# Antibody Fv design against a Marinicella nuclear transport factor 2 family protein

Target sequence: MHTTDVAQKYFDLSNQAELATIADLIHPQATYSSDNTGLYYGRKSIMQMMQQFFALHQSLHWHIDSLKQLSDHIVEIEFTCKYITADDQGSRQGIERIVAVDGQIRHIEVQAINS

Starting Fv (heavy chain H:, light chain L:, each numbered sequentially): VH: QVQLQESGPGLVKPSETLSLTCTVSGGSITSLDKFLGWIRQPPGKGLEWIGSIDYSGSTYYNPSLKSRVTISVDTSKNQFSLKMNSMTAADTAVYYCARGTAPLFGFQPLKRSLKIRYWGQGTLVTVSS VL: QSALTQPPSVSGAPGQRVAISCTGSSAVIGARNNVHWYQQLPRTAPKLLIYGSSNRRSGVPDRFSGSQSGTSASLVITGLQPEDEADYFCQSYDSSLDRLVFGTGTKVTVL

Folding the sequences together gives this model.
């Protein structure tokens, strides 16, 4: 599975809220980093965080605005995420970089665009 | 649906400790996007943020009050509390409990966009000898 | 004291337009869409009115609007009504000091 296919699958599964299938895509020792807020170590920690995140939302949708392969194992995605929670709604733009090897995600990095 | 209610004494003697509790109904008080806080307003004056506590238990206090303030959470009672030591007449104010939210990005709250959606009704605390 | 400055008062006749400014340094109003507005009716708690600089809370009339440019934000009330007589506060977050910052407050008087 090419790195771009892994990235596309990850976004598609996220839009379907298929967390169990996302977990299968993530290497057991993968890492996650977001906008200087912290680093998550391992699939278990990442999936626990994602479960809490999805549970807070009534609606989530990520639209891919741009998808670029930076190297054999690294894809960069520009996205717009529209969201609804019990208290709030809106959209955010971001850049995500996914490192994938042998069809599994090893690292996810997310940054906000324009603060 | 979500409601906040302050409880505690309306009169406090100088040098004593103020203790207020906020009870939240109609929703959980701890989640990634929620901040629990206290704000006061001296009669006829503006709003002063006292402090907040986030989902992880990290506390944030107004620097001018930090040495005398403690905010804590009791999730089993759906409550959070303010303690403020060494009260003086200058601390006479209406005290509001508050629940703020921040939008989530990359599974983390964007604190720079933190807002206060829910306020308690406020309780007047008078410091008088 | 407050890093966010507002005029102490503004006034207008019913049906007129009033505007309230909220100004601060780039450390306080440096990010886009990070200014919120609260209405405080007499002897009541503040209520969130505008969030993210321009989004009305559900139930807020469309005669209330907000905007932000540079280190300044503005709340505008068109078609001023007697029930709009209140105190109005802007608010932001100073991420460098991890603190909420309220504006100095503006009393709106309906003549």
């Amino acid at each position: 599975m090419h790195t771009t296919d892994v990235a596309q699958k990850y976004f598609d599964l996220s839009n379907q809220a298929e967390l169990a299938t996302i977990a299968d895509l993530i290497h057991p020792q993968a890492t996650y980093s977001s906008d200087n807020t912290g680093l998550y170590y391992g699939r278990k920690s990442i999936m626990q965080m994602m479960q809490q995140f999805f549970a807070l939302h009534q609606s989530l949708h990520w639209h891919i605005d741009s998808l670029k392969q930076l190297s054999d194992h690294i894809v960069e995605i520009e996205f717009t995420c529209k969201y609804i929670t019990a208290d709030d709604q809106g959209s955010r733009q971001g850049i995500e970089r996914i490192v994938a090897v042998d069809g599994q995600i090893r690292h996810i990095e997310v940054q906000a665009i324009n603060s | 649906q979500v409601q906040l209610q302050e409880s505690g004494p309306g009169l406090v003697k100088p040098s004593e400790t103020l203790s207020l509790t906020c009870t939240v109904s109609g929703g959980s008080i701890t989640s990634l996007d929620k901040f629990l806080g206290w704000i006061r307003q001296p009669p006829g004056k503006g709003l002063e943020w006292i402090g907040s506590i986030d989902y992880s238990g990290s506390t944030y206090y107004n620097p001018s009050l930090k040495s005398r303030v403690t905010i804590s959470v009791d999730t089993s009672k759906n409550q959070f509390s303010l303690k403020m030591n060494s009260m003086t007449a200058a601390d006479t104010a209406v005290y509001y409990c508050a629940r703020g939210t921040a939008p989530l990005f990359g599974f983390q709250p964007l604190k720079r966009s933190l807002k206060i959606r829910y306020w308690g009704q406020g309780t007047l605390v008078t410091v008088s000898s | 004291q407050s890093a966010l400055t507002q005029p102490p008062s503004v006034s207008g006749a019913p049906g007129q337009r009033v505007a309230i400014s909220c100004t601060g340094s780039s450390a306080v109003i440096g990010a886009r869409n990070n200014v919120h507005w609260y209405q405080q009716l007499p002897r009541t708690a503040p209520k969130l009115l505008i969030y993210g600089s321009s989004n009305r809370r559900s139930g807020v009339p469309d005669r209330f609007s907000g905007s932000q440019s540079g280190t300044s934000a503005s709340l505008v009330i068109t078609g001023l009504q007697p029930e709009d007589e209140a105190d109005y506060f802007c608010q932001s977050y100073d991420s460098s000091l991890d603190r909420l910052v309220f504006g100095t407050g503006t009393k709106v008087t309906v003549l």

Every structure and binding verdict here comes from prediction, and none was measured.

## H:L32Q and H:R117A

H:L32, in CDR-H1, lay against the target's helical L56, while H:R117, in CDR-H3, hydrogen-bonded to the backbone of target D87. The candidate came out behind the starting design in the prediction. It could not be placed reliably, so lost contacts at either site are only a guess at the cause. The starting design remained the template.

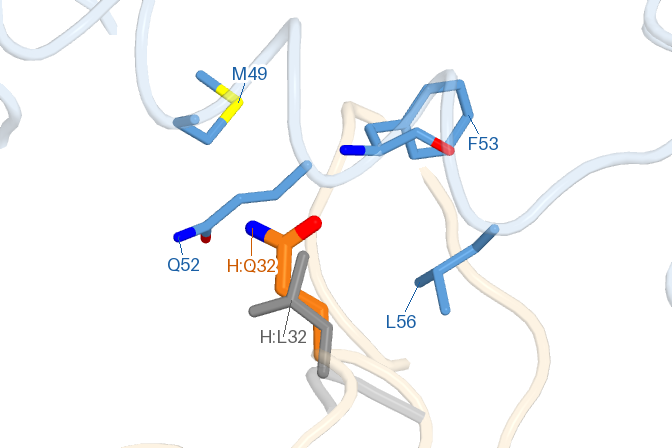
H:L32Q near target M49, Q52, F53 and L56, with the old side chain gray, the new one orange and target residues blue. The close-ups each come from a single predicted structure, whose polar contacts are dashed; the text goes by what most predictions agree on, which may be fewer bonds.

## H:D33S and H:F105D

H:D33 only grazed target L56, whereas H:F105 rested on strand residues F79, R92, Q93, G94 and V110 to A112. This pair was computed to be unfavorable and was dropped. No dependable pose emerged, but putting a carboxylate where an aromatic ring had been packed was plausibly costly.

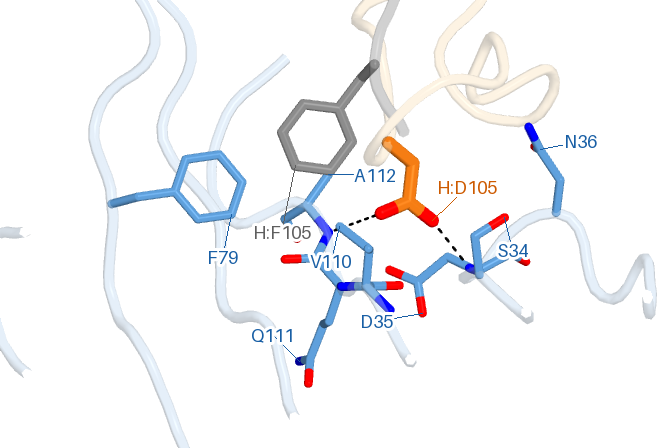
H:F105D with target S34 to N36, F79 and V110 to A112.

## H:L32F, H:F105Q and H:R117K

The next candidate altered the side chains touching target L56, the strand surface and D87, respectively. It was expected to be a weaker binder than the template, which stayed. Its placement was uncertain; glutamine may have been too polar to replace the ring, though any of the changes could have contributed.

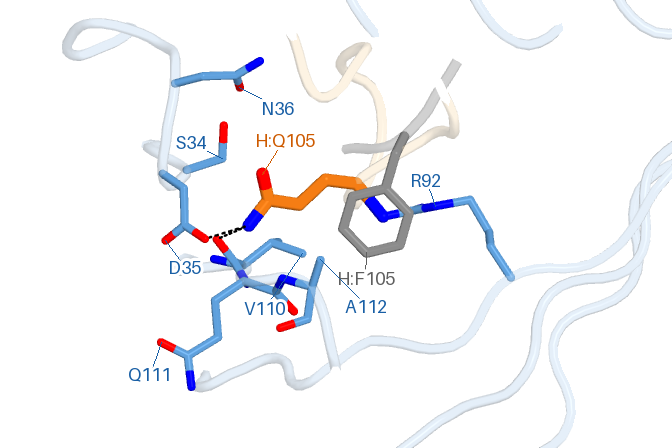
H:F105Q with target S34 to N36, R92 and V110 to A112.

## H:F107Y and H:L110D

In CDR-H3, H:F107 nestled among target Y32, M49, M50 and F53, and H:L110 brushed R92. Together, the changes were predicted to boost binding, giving a new template. H:Y107 kept those neighbors and hydrogen-bonded to target Y10, while H:D110 formed a salt bridge with R92. Either could explain the gain, with aspartate a natural partner for arginine.

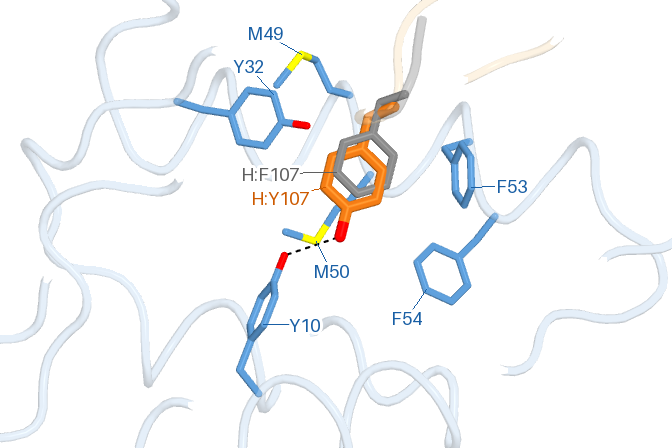
H:F107Y among target Y10, Y32, M49, M50, F53 and F54.

## H:I29L, H:Q108G and L:Y93W

H:Q108 hydrogen-bonded to target N36 and Y40 and touched T37 and M49. Neither H:I29 nor L:Y93, in CDR-L3, made lasting contact. The candidate came out ahead in the prediction and became the template.

H:G108 merely skimmed N36 and T37, and the other new residues stayed off the target. Elsewhere, H:L32 reached F53 and H:T101 reached D87. Glycine may have let the loop resettle, but the contacts offer no clear explanation.

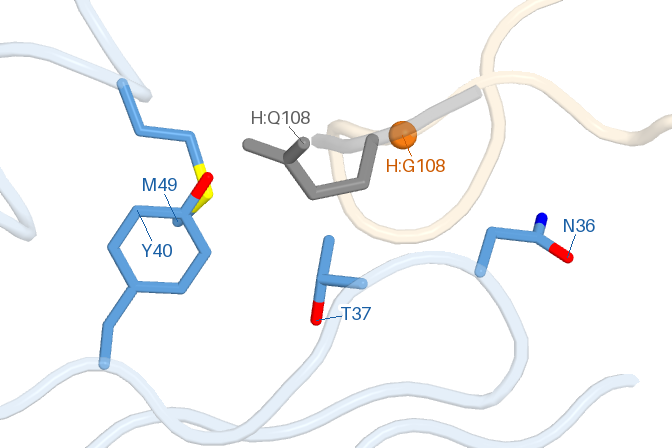
H:Q108G beside target N36, T37, Y40 and M49.

## H:L32I, H:A102M and H:F105P

H:L32 now touched target Q52, F53 and L56, and H:A102 grazed D88. H:F105 covered the strands and made a backbone hydrogen bond to N36. These changes were expected to hurt badly and were discarded. No trustworthy complex resulted. Proline, lacking both an aromatic ring and a backbone NH, was a likely culprit.

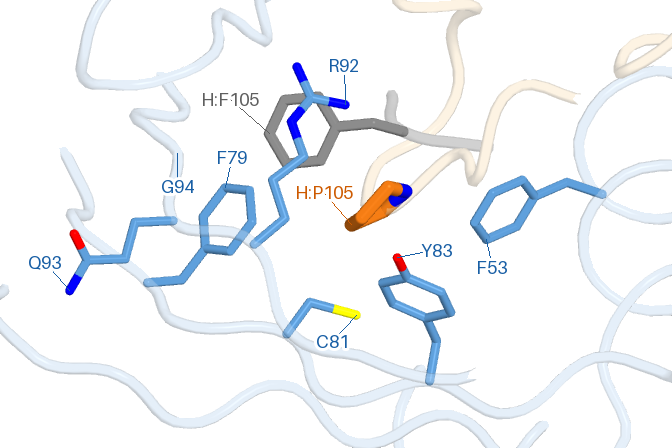
H:F105P with target F53, F79, C81, Y83 and R92 to G94.

## H:L104V, H:G106F and H:S113G

Within CDR-H3, H:L104 leaned on target F53, L56 and H57, the H:G106 backbone bonded to Y32 and S34, and H:S113 hydrogen-bonded to R92. The combination was predicted to diminish binding sharply, so the template stood.

Valine kept leucine's partners, but H:G113 lost R92. H:F106 gave up the S34 bond and settled on F79 and V110, while H:F105 lost V110 to A112. The adjacent rings may have competed for space.

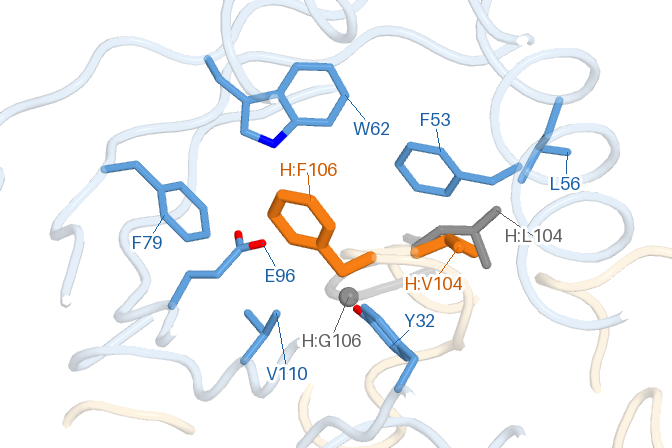
H:G106F and H:L104V with target Y32, F53, L56, W62, F79, E96 and V110.

## H:P103T and H:R117Y

H:P103 sat against target Y83 and D88, and H:R117 held D87 through a salt bridge and a hydrogen bond. The candidate was expected to be a stronger binder and took over as the template.

H:T103 kept Y83, reached R92 and hydrogen-bonded to D88. H:Y117 simply lay against D87, which gained salt bridges from H:K34 and H:R99 and a hydrogen bond from H:T101. These polar partners probably more than replaced the arginine.

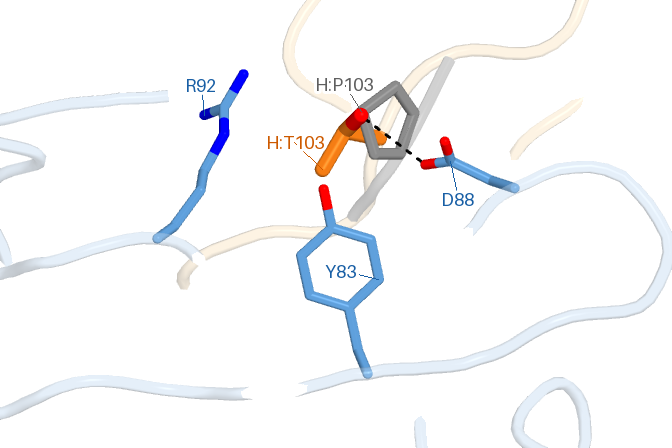
H:P103T next to target Y83, D88 and R92.

## H:G106I and H:Y107F

H:G106 offered only a backbone hydrogen bond to target Y32, while H:Y107 sat among Y32, M49, M50 and F53, bonded to Y10. This pair was computed to be favorable and was carried forward.

H:I106 regained the S34 backbone bond and contacted S34 to N36, V110 and Q111. H:F105 traded those last two for C81. The restored H:F107 lost Y10 but added F54 and W62. Fuller nonpolar packing probably drove the gain, and the tyrosine hydroxyl appeared dispensable.

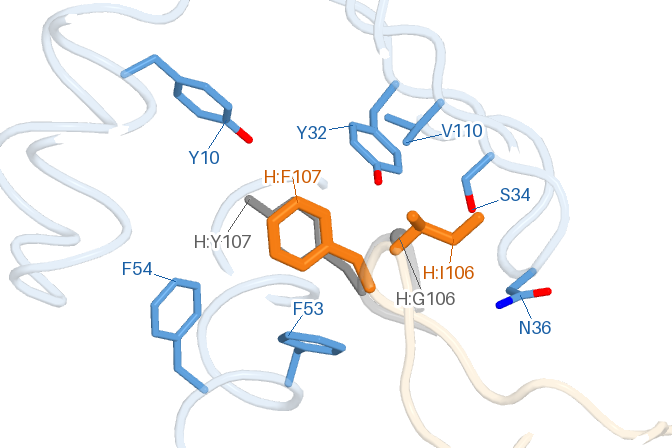
H:Y107F and H:G106I with target Y10, Y32, S34, N36, F53, F54 and V110.

## H:L104I and H:Y118F

H:L104 still lay on target F53, L56 and H57, and H:Y118, ending CDR-H3, just reached D87. Despite its conservative chemistry, the candidate came out far behind in the prediction and was set aside. H:I104 lost H57, H:F118 left the target, and H:F107 lost F54. Branching nearer the backbone may fit poorly at H:104, as with valine, though these small losses hardly explain the size of the drop.

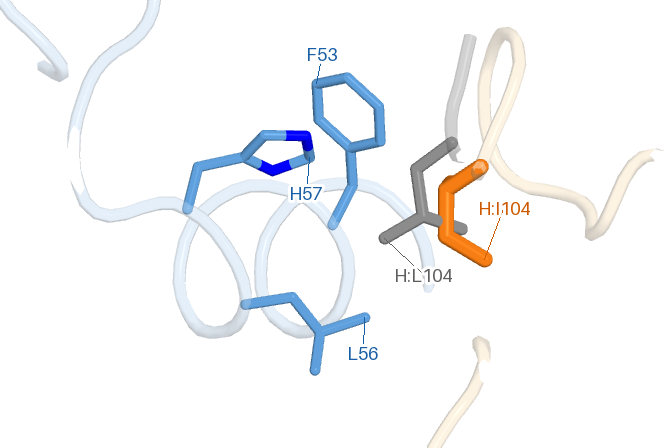
H:L104I against target F53, L56 and H57.

## H:L104I and H:F105M

Here the same leucine changed along with H:F105, which contacted target F79, C81, R92, Q93 and A112. The pair was expected to hurt severely, leaving the template unchanged. No binding mode was well supported. Both replacements were hydrophobic, suggesting that shape mattered too.

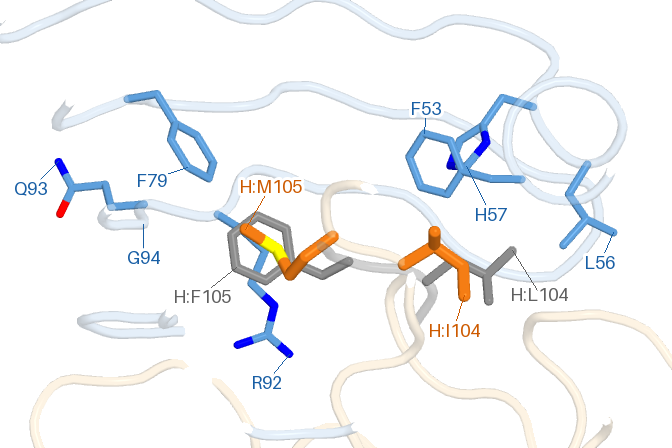
H:F105M and H:L104I with target F53, L56, H57, F79 and R92 to G94.

## H:P109S and L:Y51H

H:P109 lightly touched target N36, and framework residue L:Y51 rested on D88. The changes were computed to be strongly unfavorable and were not kept. Without a reliable pose the cause remained unclear; serine may have loosened CDR-H3, or histidine may have supported the target's loop less well.

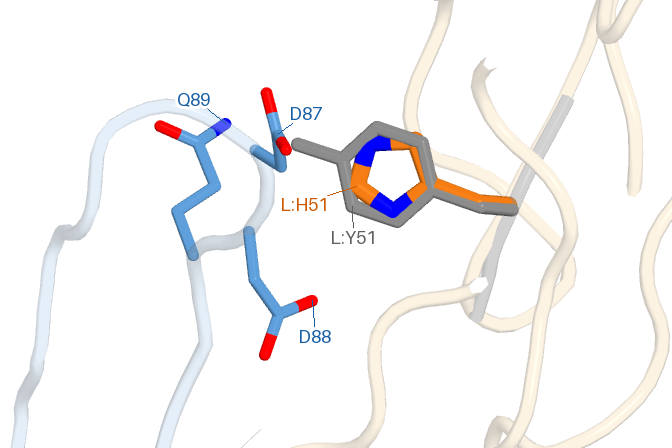
L:Y51H, laid onto the template's pose, near target D87, D88 and Q89.

## H:F105L, H:I106Y and H:P109I

H:F105 and H:I106 covered the target's strands and anchored the loop through backbone bonds, with H:P109 skimming N36. This candidate was expected to be a much weaker binder, and the template was retained. Its position could not be established. Tyrosine, like phenylalanine earlier, may have been too bulky at H:106, though neither was tried alone.

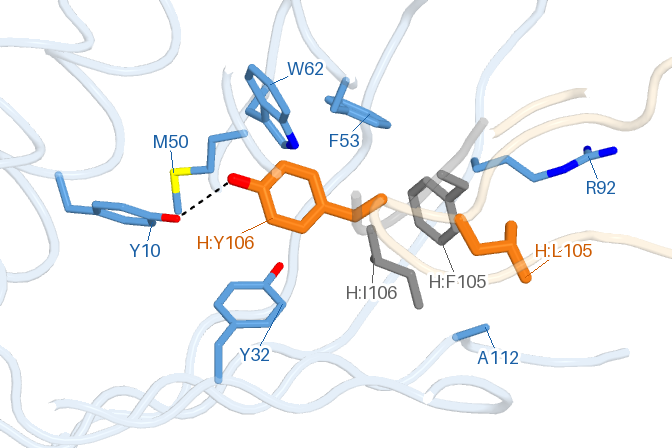
H:I106Y and H:F105L with target Y10, Y32, M50, F53, W62, R92 and A112.

## H:R99N and H:G108P

H:R99, in CDR-H3, by now only grazed target D87, and H:G108 brushed N36, T37 and F53. The prediction put this candidate far behind, so it was dropped. H:N99 made no lasting contact, while H:P108 met Y40 and bonded to N36 through its backbone. H:F105 lost N36 and Q93, and H:T103 lost R92, suggesting that rigid proline reshaped the loop.

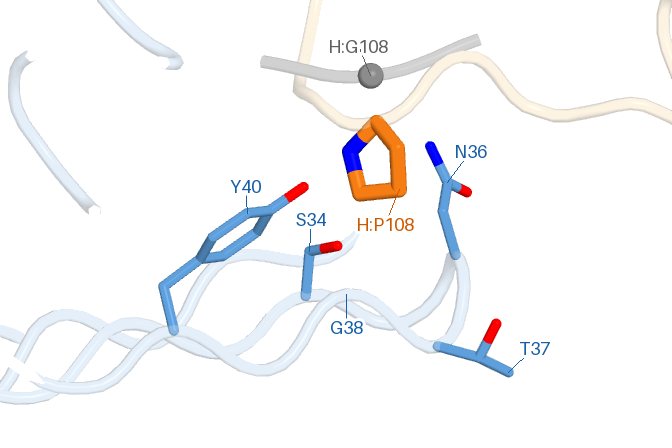
H:G108P near target S34, N36, T37, G38 and Y40.

## H:T103Y and L:N55Y

H:T103 touched target Y83 and R92 and hydrogen-bonded to D88; L:N55, in CDR-L2, was just within reach of Q89. The changes were predicted to diminish binding greatly and were rejected. L:Y55 gained packing on Q89 and G90, but H:Y103 lost the D88 bond, H:F105 shifted off C81 and Q93, and H:I106 lost its S34 bond. The added bulk probably displaced CDR-H3.

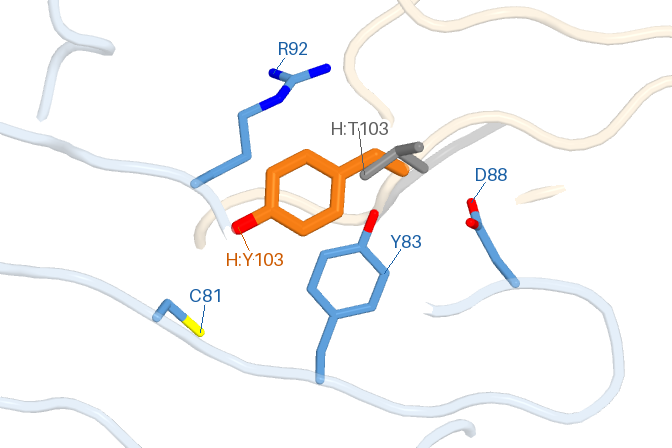
H:T103Y with target C81, Y83, D88 and R92.

## What the predictions favor

The best design was the template produced by H:G106I and H:Y107F. It also carried H:I29L, H:P103T, H:Q108G, H:L110D, H:R117Y and L:Y93W, and came out far ahead of the start in the prediction, with a confidently modelled interface.

Final sequence: VH: QVQLQESGPGLVKPSETLSLTCTVSGGSLTSLDKFLGWIRQPPGKGLEWIGSIDYSGSTYYNPSLKSRVTISVDTSKNQFSLKMNSMTAADTAVYYCARGTATLFIFGPDKRSLKIYYWGQGTLVTVSS VL: QSALTQPPSVSGAPGQRVAISCTGSSAVIGARNNVHWYQQLPRTAPKLLIYGSSNRRSGVPDRFSGSQSGTSASLVITGLQPEDEADYFCQSWDSSLDRLVFGTGTKVTVL

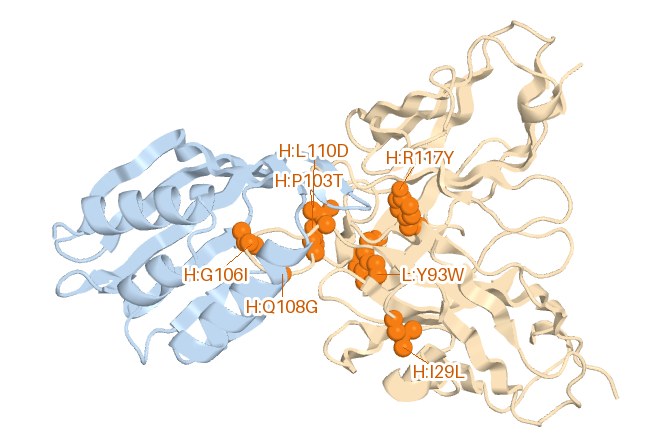
The final complex, with the target pale blue, the binder pale orange and side chains differing from the start as orange spheres.

Changes were always combined, so individual preferences are inferences. The predictions favored a hydrophobic CDR-H3 core: H:L104 against target F53, L56 and H57; H:F105 on F79, C81 and the R92 strand; H:I106 beside S34 to N36, its backbone bonded to Y32 and S34; and H:F107 among Y32, M49, M50, F53, F54 and W62.

Around that core, they favored complementary polar groups: H:D110 for target R92, H:T103 and H:K115 for D88, and H:K34 and H:T101 for D87, with H:Y117 and L:Y51 resting on that acidic loop.

They argued against replacing H:L32, H:L104, H:F105 or H:P109, putting aromatic rings at H:103 or H:106, and stiffening H:G108 with proline.